# Reading the interface between a minibinder and ribosomal protein bS6

The target is the bacterial small ribosomal subunit protein bS6.

Target sequence: MRVYELVLVLKTSLSETNRKKLLETIKGFLPDFKIVKEEEWGQKPLAYSITREIAGYYLNWVFELKGELPKDFEKKLITNDNILRHLLLKKK

Starting binder sequence: SPEERAALEALGNIVAQGLAIVRAFEASGNLASAEKIKSVFREVLEALRSGASFASVRNDYFGNDDPAANPPKSREELIRRIEELLQ

In silico complex, binder last:
Amino acid sequence: MRVYELVLVLKTSLSETNRKKLLETIKGFLPDFKIVKEEEWGQKPLAYSITREIAGYYLNWVFELKGELPKDFEKKLITNDNILRHLLLKKK
Amino acid sequence: SPEERAALEALGNIVAQGLAIVRAFEASGNLASAEKIKSVFREVLEALRSGASFASVRNDYFGNDDPAANPPKSREELIRRIEELLQ
């Protein structure tokens, strides 16, 4: 079992409904996982603009996996236009 | 080696993502979350100064694999970028 922390920065143009759908989609990328902690930080200014965005919607998950992180997980994040940034930390 | 170069490029992206996130947390007054991220980068900085390989650092601390658009060209440049993040 390994614990991860994922910080996500999403487009603010997403409606609350579409943001929730996106989050469920991302959870679907992770087989056999358990959310330990889920925090939503809301809209904040971006320190550096990305694709003309000046703000992002910030949240973080702490989750556990039984197996290894799927090899394609990061690719699925970076190919989604609604995900501006992510940082994936390995916890001990 | 190609493996070390790929890891250096990934670490460049990791530092860029971390810097942007830390600054956003600081600007919003969430110093606890900024500090949590900074503490990871302090451990990384110590490892890099001690000569740890780029692959070992990336694999031990992070899950990001995507390379930086403007990757660092040396250990020393990567260290300087992390030092900026930690300011």

All structures and binding effects described here are computed predictions, not laboratory measurements.

## The target's R85–K90 strand and its surroundings

In the starting binder, L19 grazes target Y48 and V40 rests against target L89. What happens with the swaps L19V and V40W?

This mutant is predicted to bind far worse, so the start remains the working design. V19 has no lasting contact, while W40 spreads over target L89, K90 and K91. Tryptophan may be too bulky here despite its added contacts, though the two swaps cannot be judged separately.

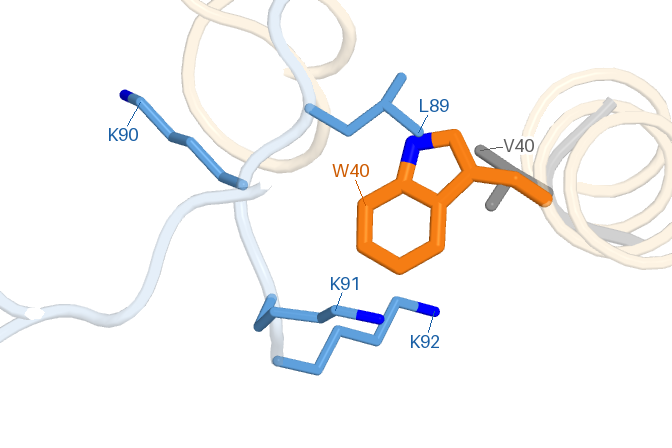
V40W beside target L89, K90, K91 and K92, with the old side chain gray, the new one orange and target residues blue. Only one of the repeated predictions is pictured each time, with dashes for its possible hydrogen bonds; the discussion ignores those that don't recur across predictions.

Binder G63 shares a backbone hydrogen bond with target L88. How does G63I fare?

The swap is predicted to be damaging. I63 keeps the bond and touches target Y4, L69, L88 and K90, while binder A20 loses target Y48. The loop may depend on backbone angles that glycine adopts more easily than a branched residue.

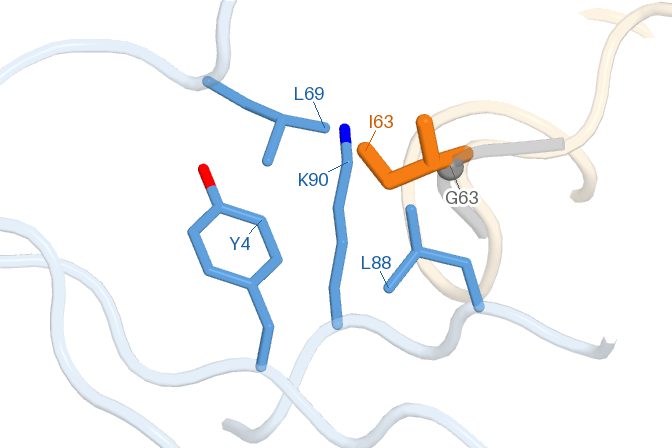
G63I with target Y4, L69, L88 and K90.

Binder Q17 lies against target R85, and the backbone of binder N59 hydrogen-bonds to target K90. What do Q17D and N59D do together?

They are predicted to be tolerated, leaving binding about the same, and are not kept. D17 forms a salt bridge with target R85, and D59 retains the backbone bond. The charge pair may only repay the cost of shedding water.

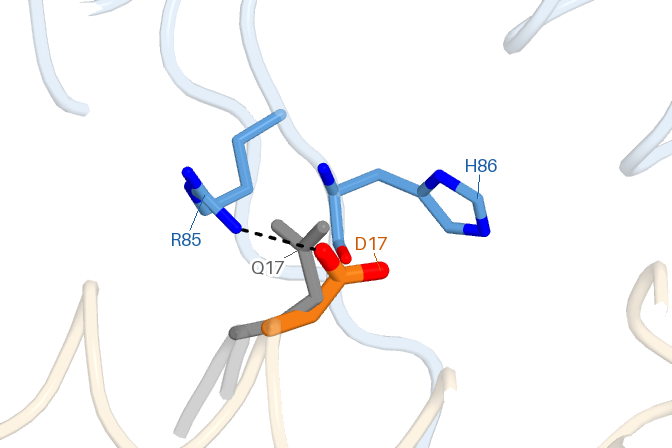
Q17D near target R85 and H86.

Binder Y61 bonds backbone to backbone with target K90. Binder D65 has a backbone hydrogen bond to target E74, with their negative charges close together. What follows from Y61V with D65R?

Predicted binding is far worse. Both bonds disappear, leaving V61 skimming target L88 and L89, and R65 skimming target E74 and I78. Losing these anchors probably outweighs any relief of repulsion, but either swap could be responsible.

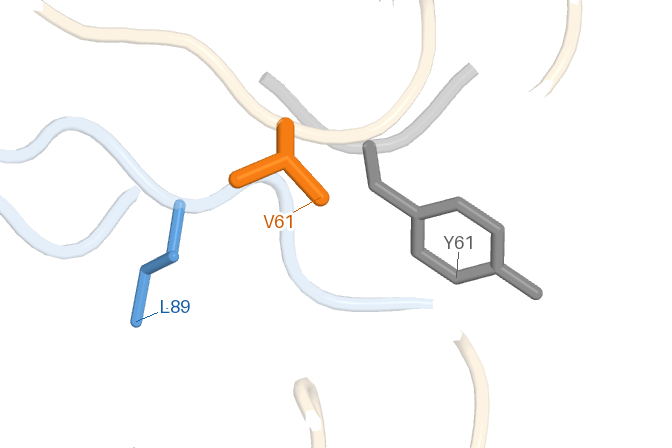
Y61V near target L89, with the old binder laid onto the new pose.

Binder L19, in the first helix, only brushes target Y48. What is the effect of L19Y?

It is predicted to be tolerated, without real gain, and the working design stays. Y19 settles against target Y48, and binder Q17 gains a hydrogen bond to target R85. The aromatic contact may be too peripheral to matter much.

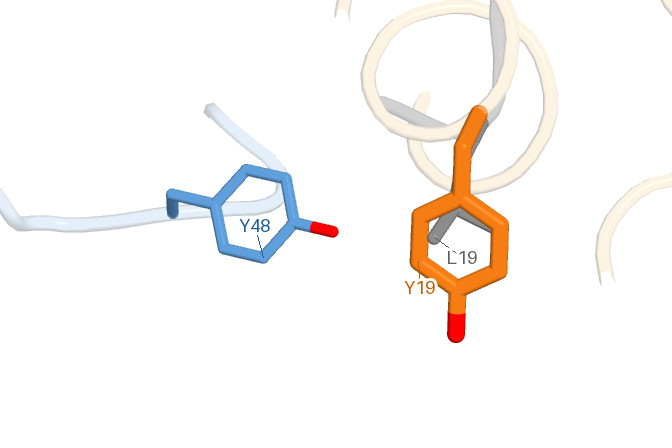
L19Y next to target Y48.

Binder Y61, in the third helix, holds target K90 through its backbone. How does Y61R perform alone?

The mutant is predicted to bind worse. R61 preserves the backbone bond and reaches target K92, while binder Q17 loses its packing against target R85. A positive charge may sit poorly among the target's lysines, or the ring may help shape this stretch of binder.

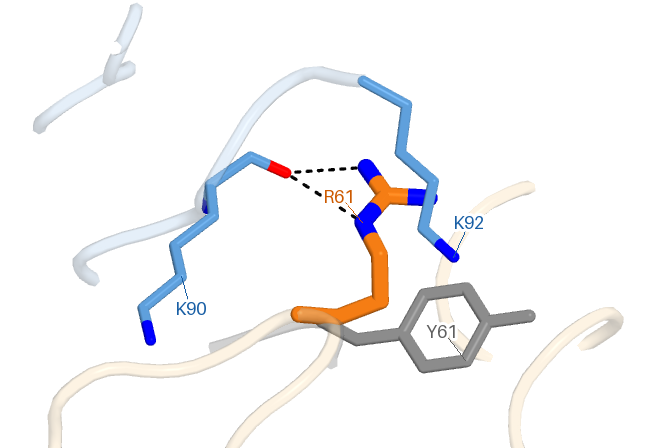
Y61R with target K90 and K92.

Binder G63 meets target L88 through a backbone hydrogen bond. What does G63Y bring?

Worse binding is predicted. Y63 keeps that bond, leans on target L69 and L88, and hydrogen-bonds to the backbone of target L69. Isoleucine and tyrosine both add contacts without benefit, suggesting that glycine's small size or flexibility matters more.

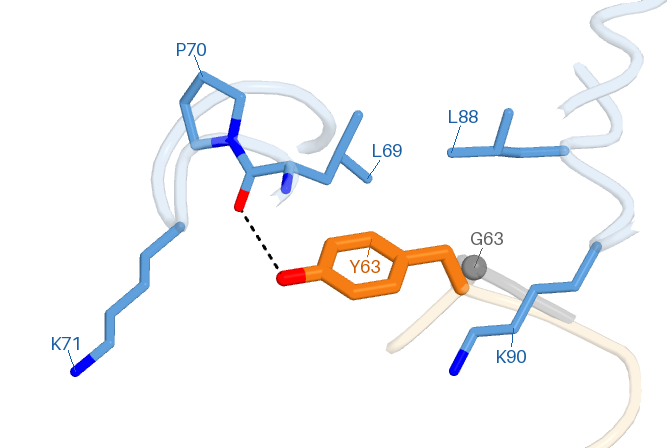
G63Y among target L69, P70, K71, L88 and K90.

Binder F62, in the loop after the third helix, sits against target L89. What comes of F62I?

This swap is predicted to be severely damaging. I62 makes only glancing contact with target L88, L89 and K90. Hydrophobicity alone seems insufficient, probably because isoleucine lacks the ring's reach and broad face.

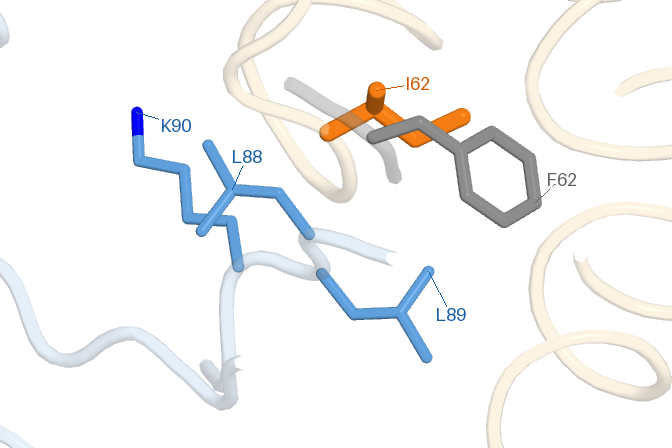
F62I beside target L88, L89 and K90.

## The target's sheet face and neighboring helix

Binder I21, in the first helix, nestles against target V7 and L87. How does I21A compare with the working design?

It is predicted to bind far worse, and the binder can no longer be placed reliably on the target. Alanine likely leaves a gap over a hydrophobic patch that isoleucine covers.

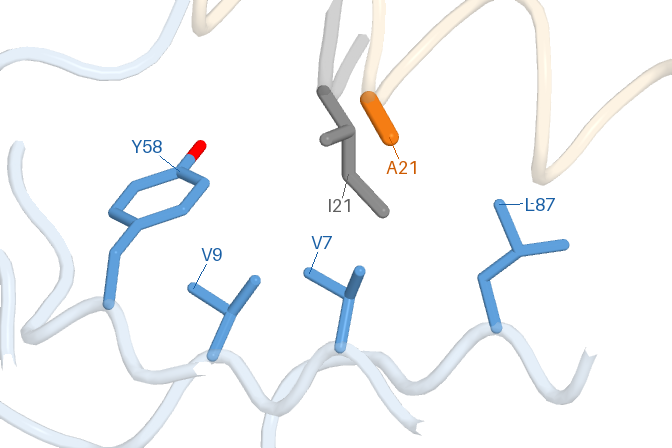
I21A with target V7, V9, Y58 and L87.

Binder D60 grazes target K90, while binder D66 touches target I78 and has a backbone hydrogen bond to target E74. What results from D60Y and D66N?

The pair is predicted to be damaging. Y60 only brushes target K90 and K92, and N66 keeps target I78 but loses the bond. That loss could contribute, as could removing negative charge near target lysines, but neither swap is isolated.

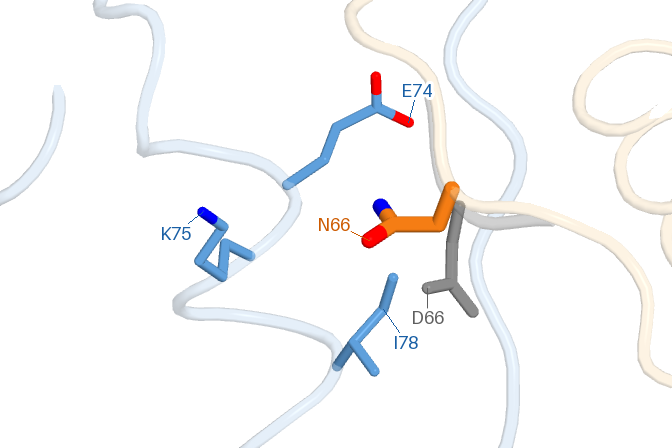
D66N near target E74, K75 and I78.

Binder F25, in the first helix, rests on target W41. What does adding a hydroxyl through F25Y do?

The swap is predicted to be advantageous, and this mutant becomes the working design. Y25 lies against target Y58 instead, and binder I21 loses target L87. The ring may sit better among the target's aromatics, but no new hydrogen bond from Y25 explains the gain.

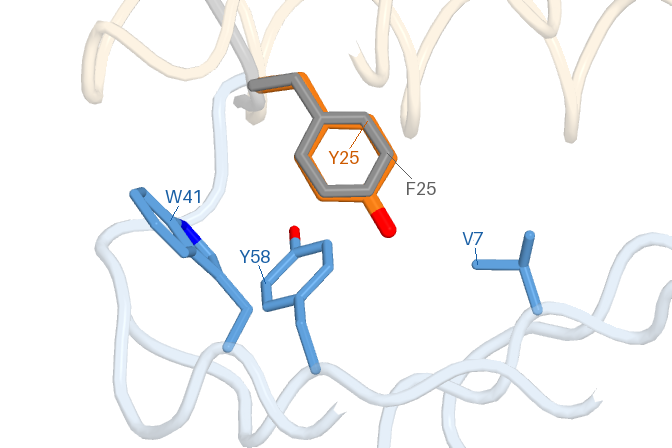
F25Y with target V7, W41 and Y58.

With Y25 in place, binder F62 still covers target L89. How does F62S turn out?

Binding is predicted to be far worse, and no dependable arrangement of the complex emerges. Small, polar serine presumably cannot replace the ring's hydrophobic packing, in keeping with F62I.

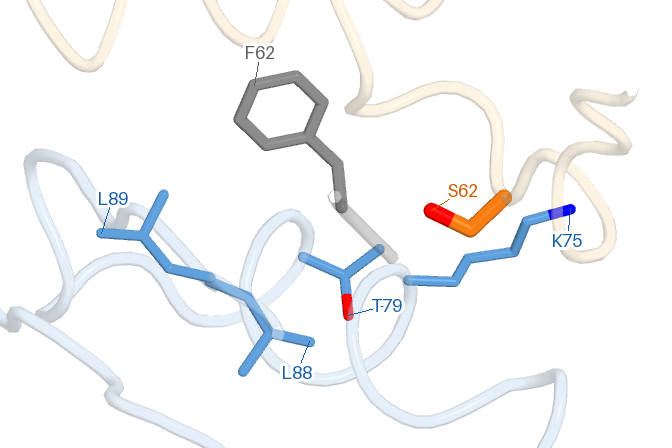
F62S laid onto the earlier design's pose, with target K75, T79, L88 and L89.

Binder L19 now has no consistent target contact, and binder N30, in a loop, touches target W41. What happens with L19E and N30Q?

This mutant is predicted to bind worse. E19 skims target Y48, Q30 still meets target W41, and binder I21 regains target L87. These contacts do not explain the decline.

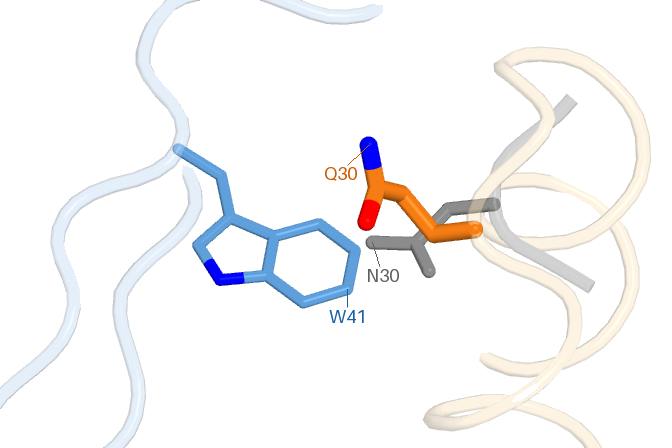
N30Q beside target W41.

Binder Q17 now both touches and hydrogen-bonds to target R85, while binder F41, in the second helix, grazes target L87. Where do Q17D and F41Y lead?

Together they are predicted to be damaging. D17 forms a salt bridge with target R85, and Y41 stays at the fringe of target L87. Since Q17D is tolerated in an earlier pairing, a poorly accommodated hydroxyl on Y41 is a plausible cause, although the background also differs.

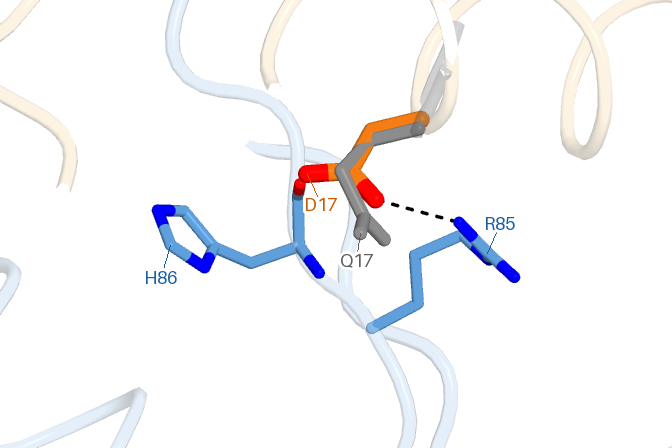
Q17D with target R85 and H86.

Binder S33, in the second helix, has no regular partner, and binder D65 sits near the like charge of target E74. What do S33R and D65M produce?

The mutant is predicted to bind better, and both swaps join the working design. R33 forms a salt bridge with target E39 and a hydrogen bond with target N60. M65 rests on target H86, and binder D66 gains a salt bridge with target K75. New charge pairing and relief of repulsion may both help, but their shares are unknown.

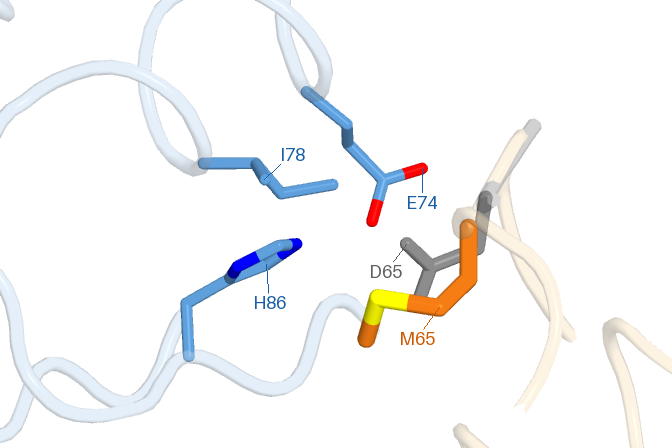
D65M among target E74, I78 and H86.

Binder Y25 now contacts both target W41 and Y58. What happens on reversing the earlier swap with Y25F?

The reversal is predicted to be tolerated, with little change, and Y25 stays. F25 touches the same aromatics, although binder N30 loses target W41 and binder R33 loses its bond to target N60. The hydroxyl's value seems to depend on context, perhaps fading once either ring can reach both partners.

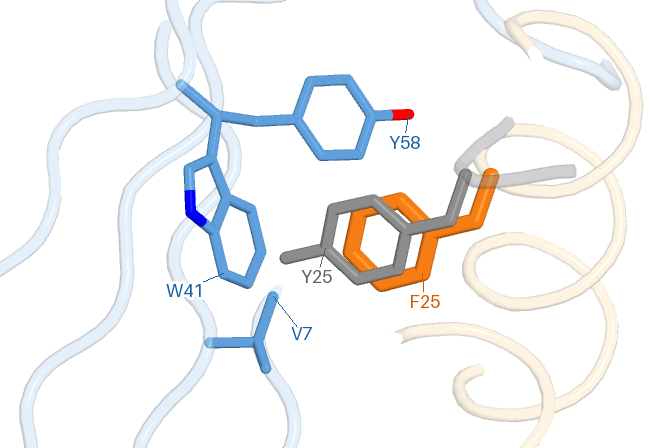
Y25F near target V7, W41 and Y58.

## The binder's first helix and the stretch from Y61 to D66

Binder D66 pairs with target K75 in a salt bridge and touches target I78. How does D66P fare?

Proline is predicted to be advantageous and enters the working design. P66 fits against target E74, K75 and I78, and the backbone of binder M65 gains a hydrogen bond to target E74. The ring may stiffen the loop in a shape that suits the target helix, repaying the lost charge as asparagine could not.

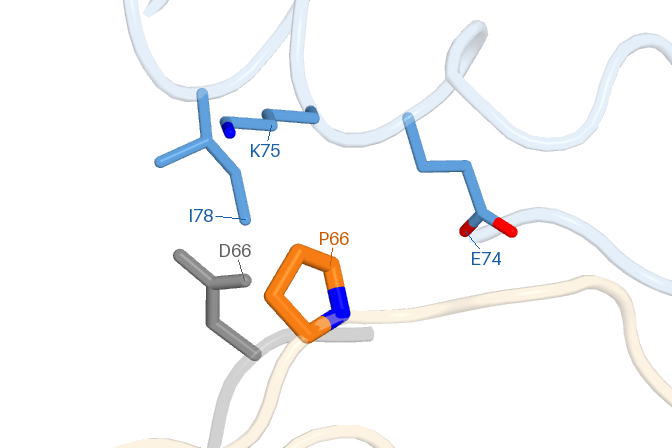
D66P beside target E74, K75 and I78.

Binder Q17 hydrogen-bonds to target R85, and binder F62 lies on target L89. What is the effect of Q17Y with F62D?

The combination is predicted to be severely damaging, leaving the binder's placement uncertain. Putting a charge against target L89 is the likelier cause, given the other swaps of F62, but Y17 may contribute.

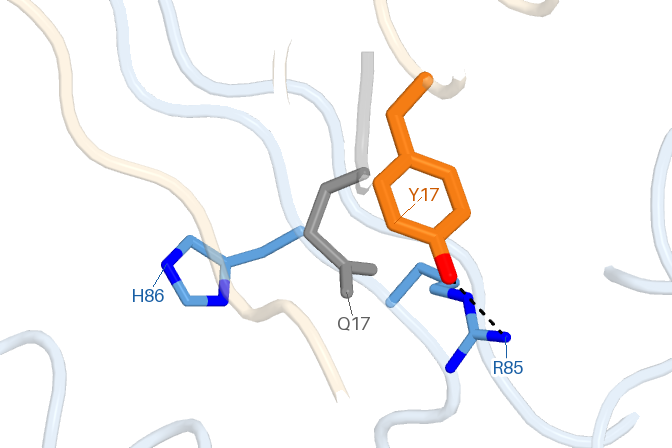
Q17Y with target R85 and H86.

Binder G18 lightly touches target L87, and binder Y61 keeps its backbone bond with target K90. What follows from G18L and Y61K?

Far worse binding is predicted, with no trustworthy bound arrangement. Leucine may crowd the first helix against the sheet, and lysine may share arginine's drawbacks at position 61. The two effects cannot be separated.

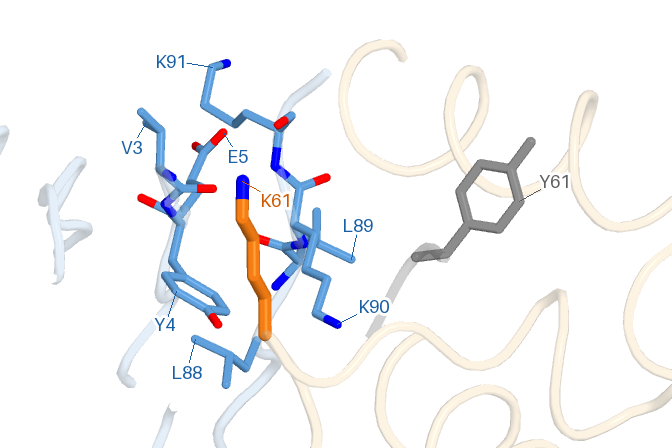
Y61K laid onto the earlier design's pose, with target residues including E5, L89, K90 and K91.

## The whole interface

The best design carries F25Y, S33R, D65M and D66P, and is predicted to bind far better than the start.

Final binder sequence: SPEERAALEALGNIVAQGLAIVRAYEASGNLARAEKIKSVFREVLEALRSGASFASVRNDYFGNMPPAANPPKSREELIRRIEELLQ

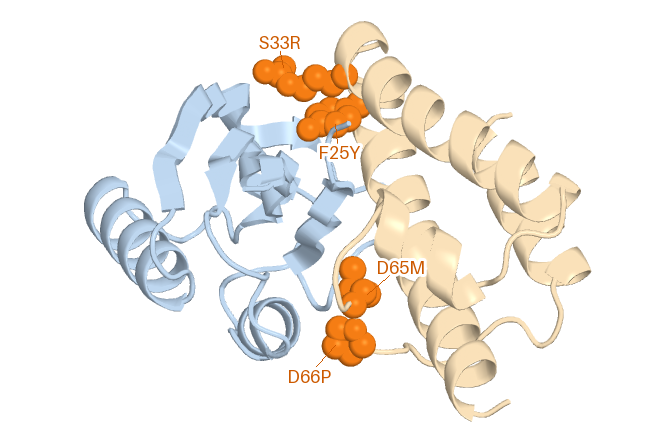
The final complex, with the target pale blue, the binder pale orange and side chains that differ from the start as orange spheres.

The predictions favor well-fitted hydrophobic side chains on the target's sheet, above all binder I21 over target V7 and V9, and binder F62 on target L89. They also favor an aromatic ring at binder position 25 against target W41 and Y58, and tyrosine at position 61, whose backbone pairs with target K90.

Around this core, the favored binder has proline at position 66 against the target helix. Positive R33 facing target E39 and uncharged M65 near target E74 and H86 are supported as a pair.

The predictions argue against shrinking binder I21, removing the ring of F62, placing positive charge at position 61 or adding bulk at G63. Enlarging binder G18 or V40 also looks risky, though that evidence comes only from double mutants. Extra contacts alone are a poor guide, since several mutants gain them with no improvement in predicted binding.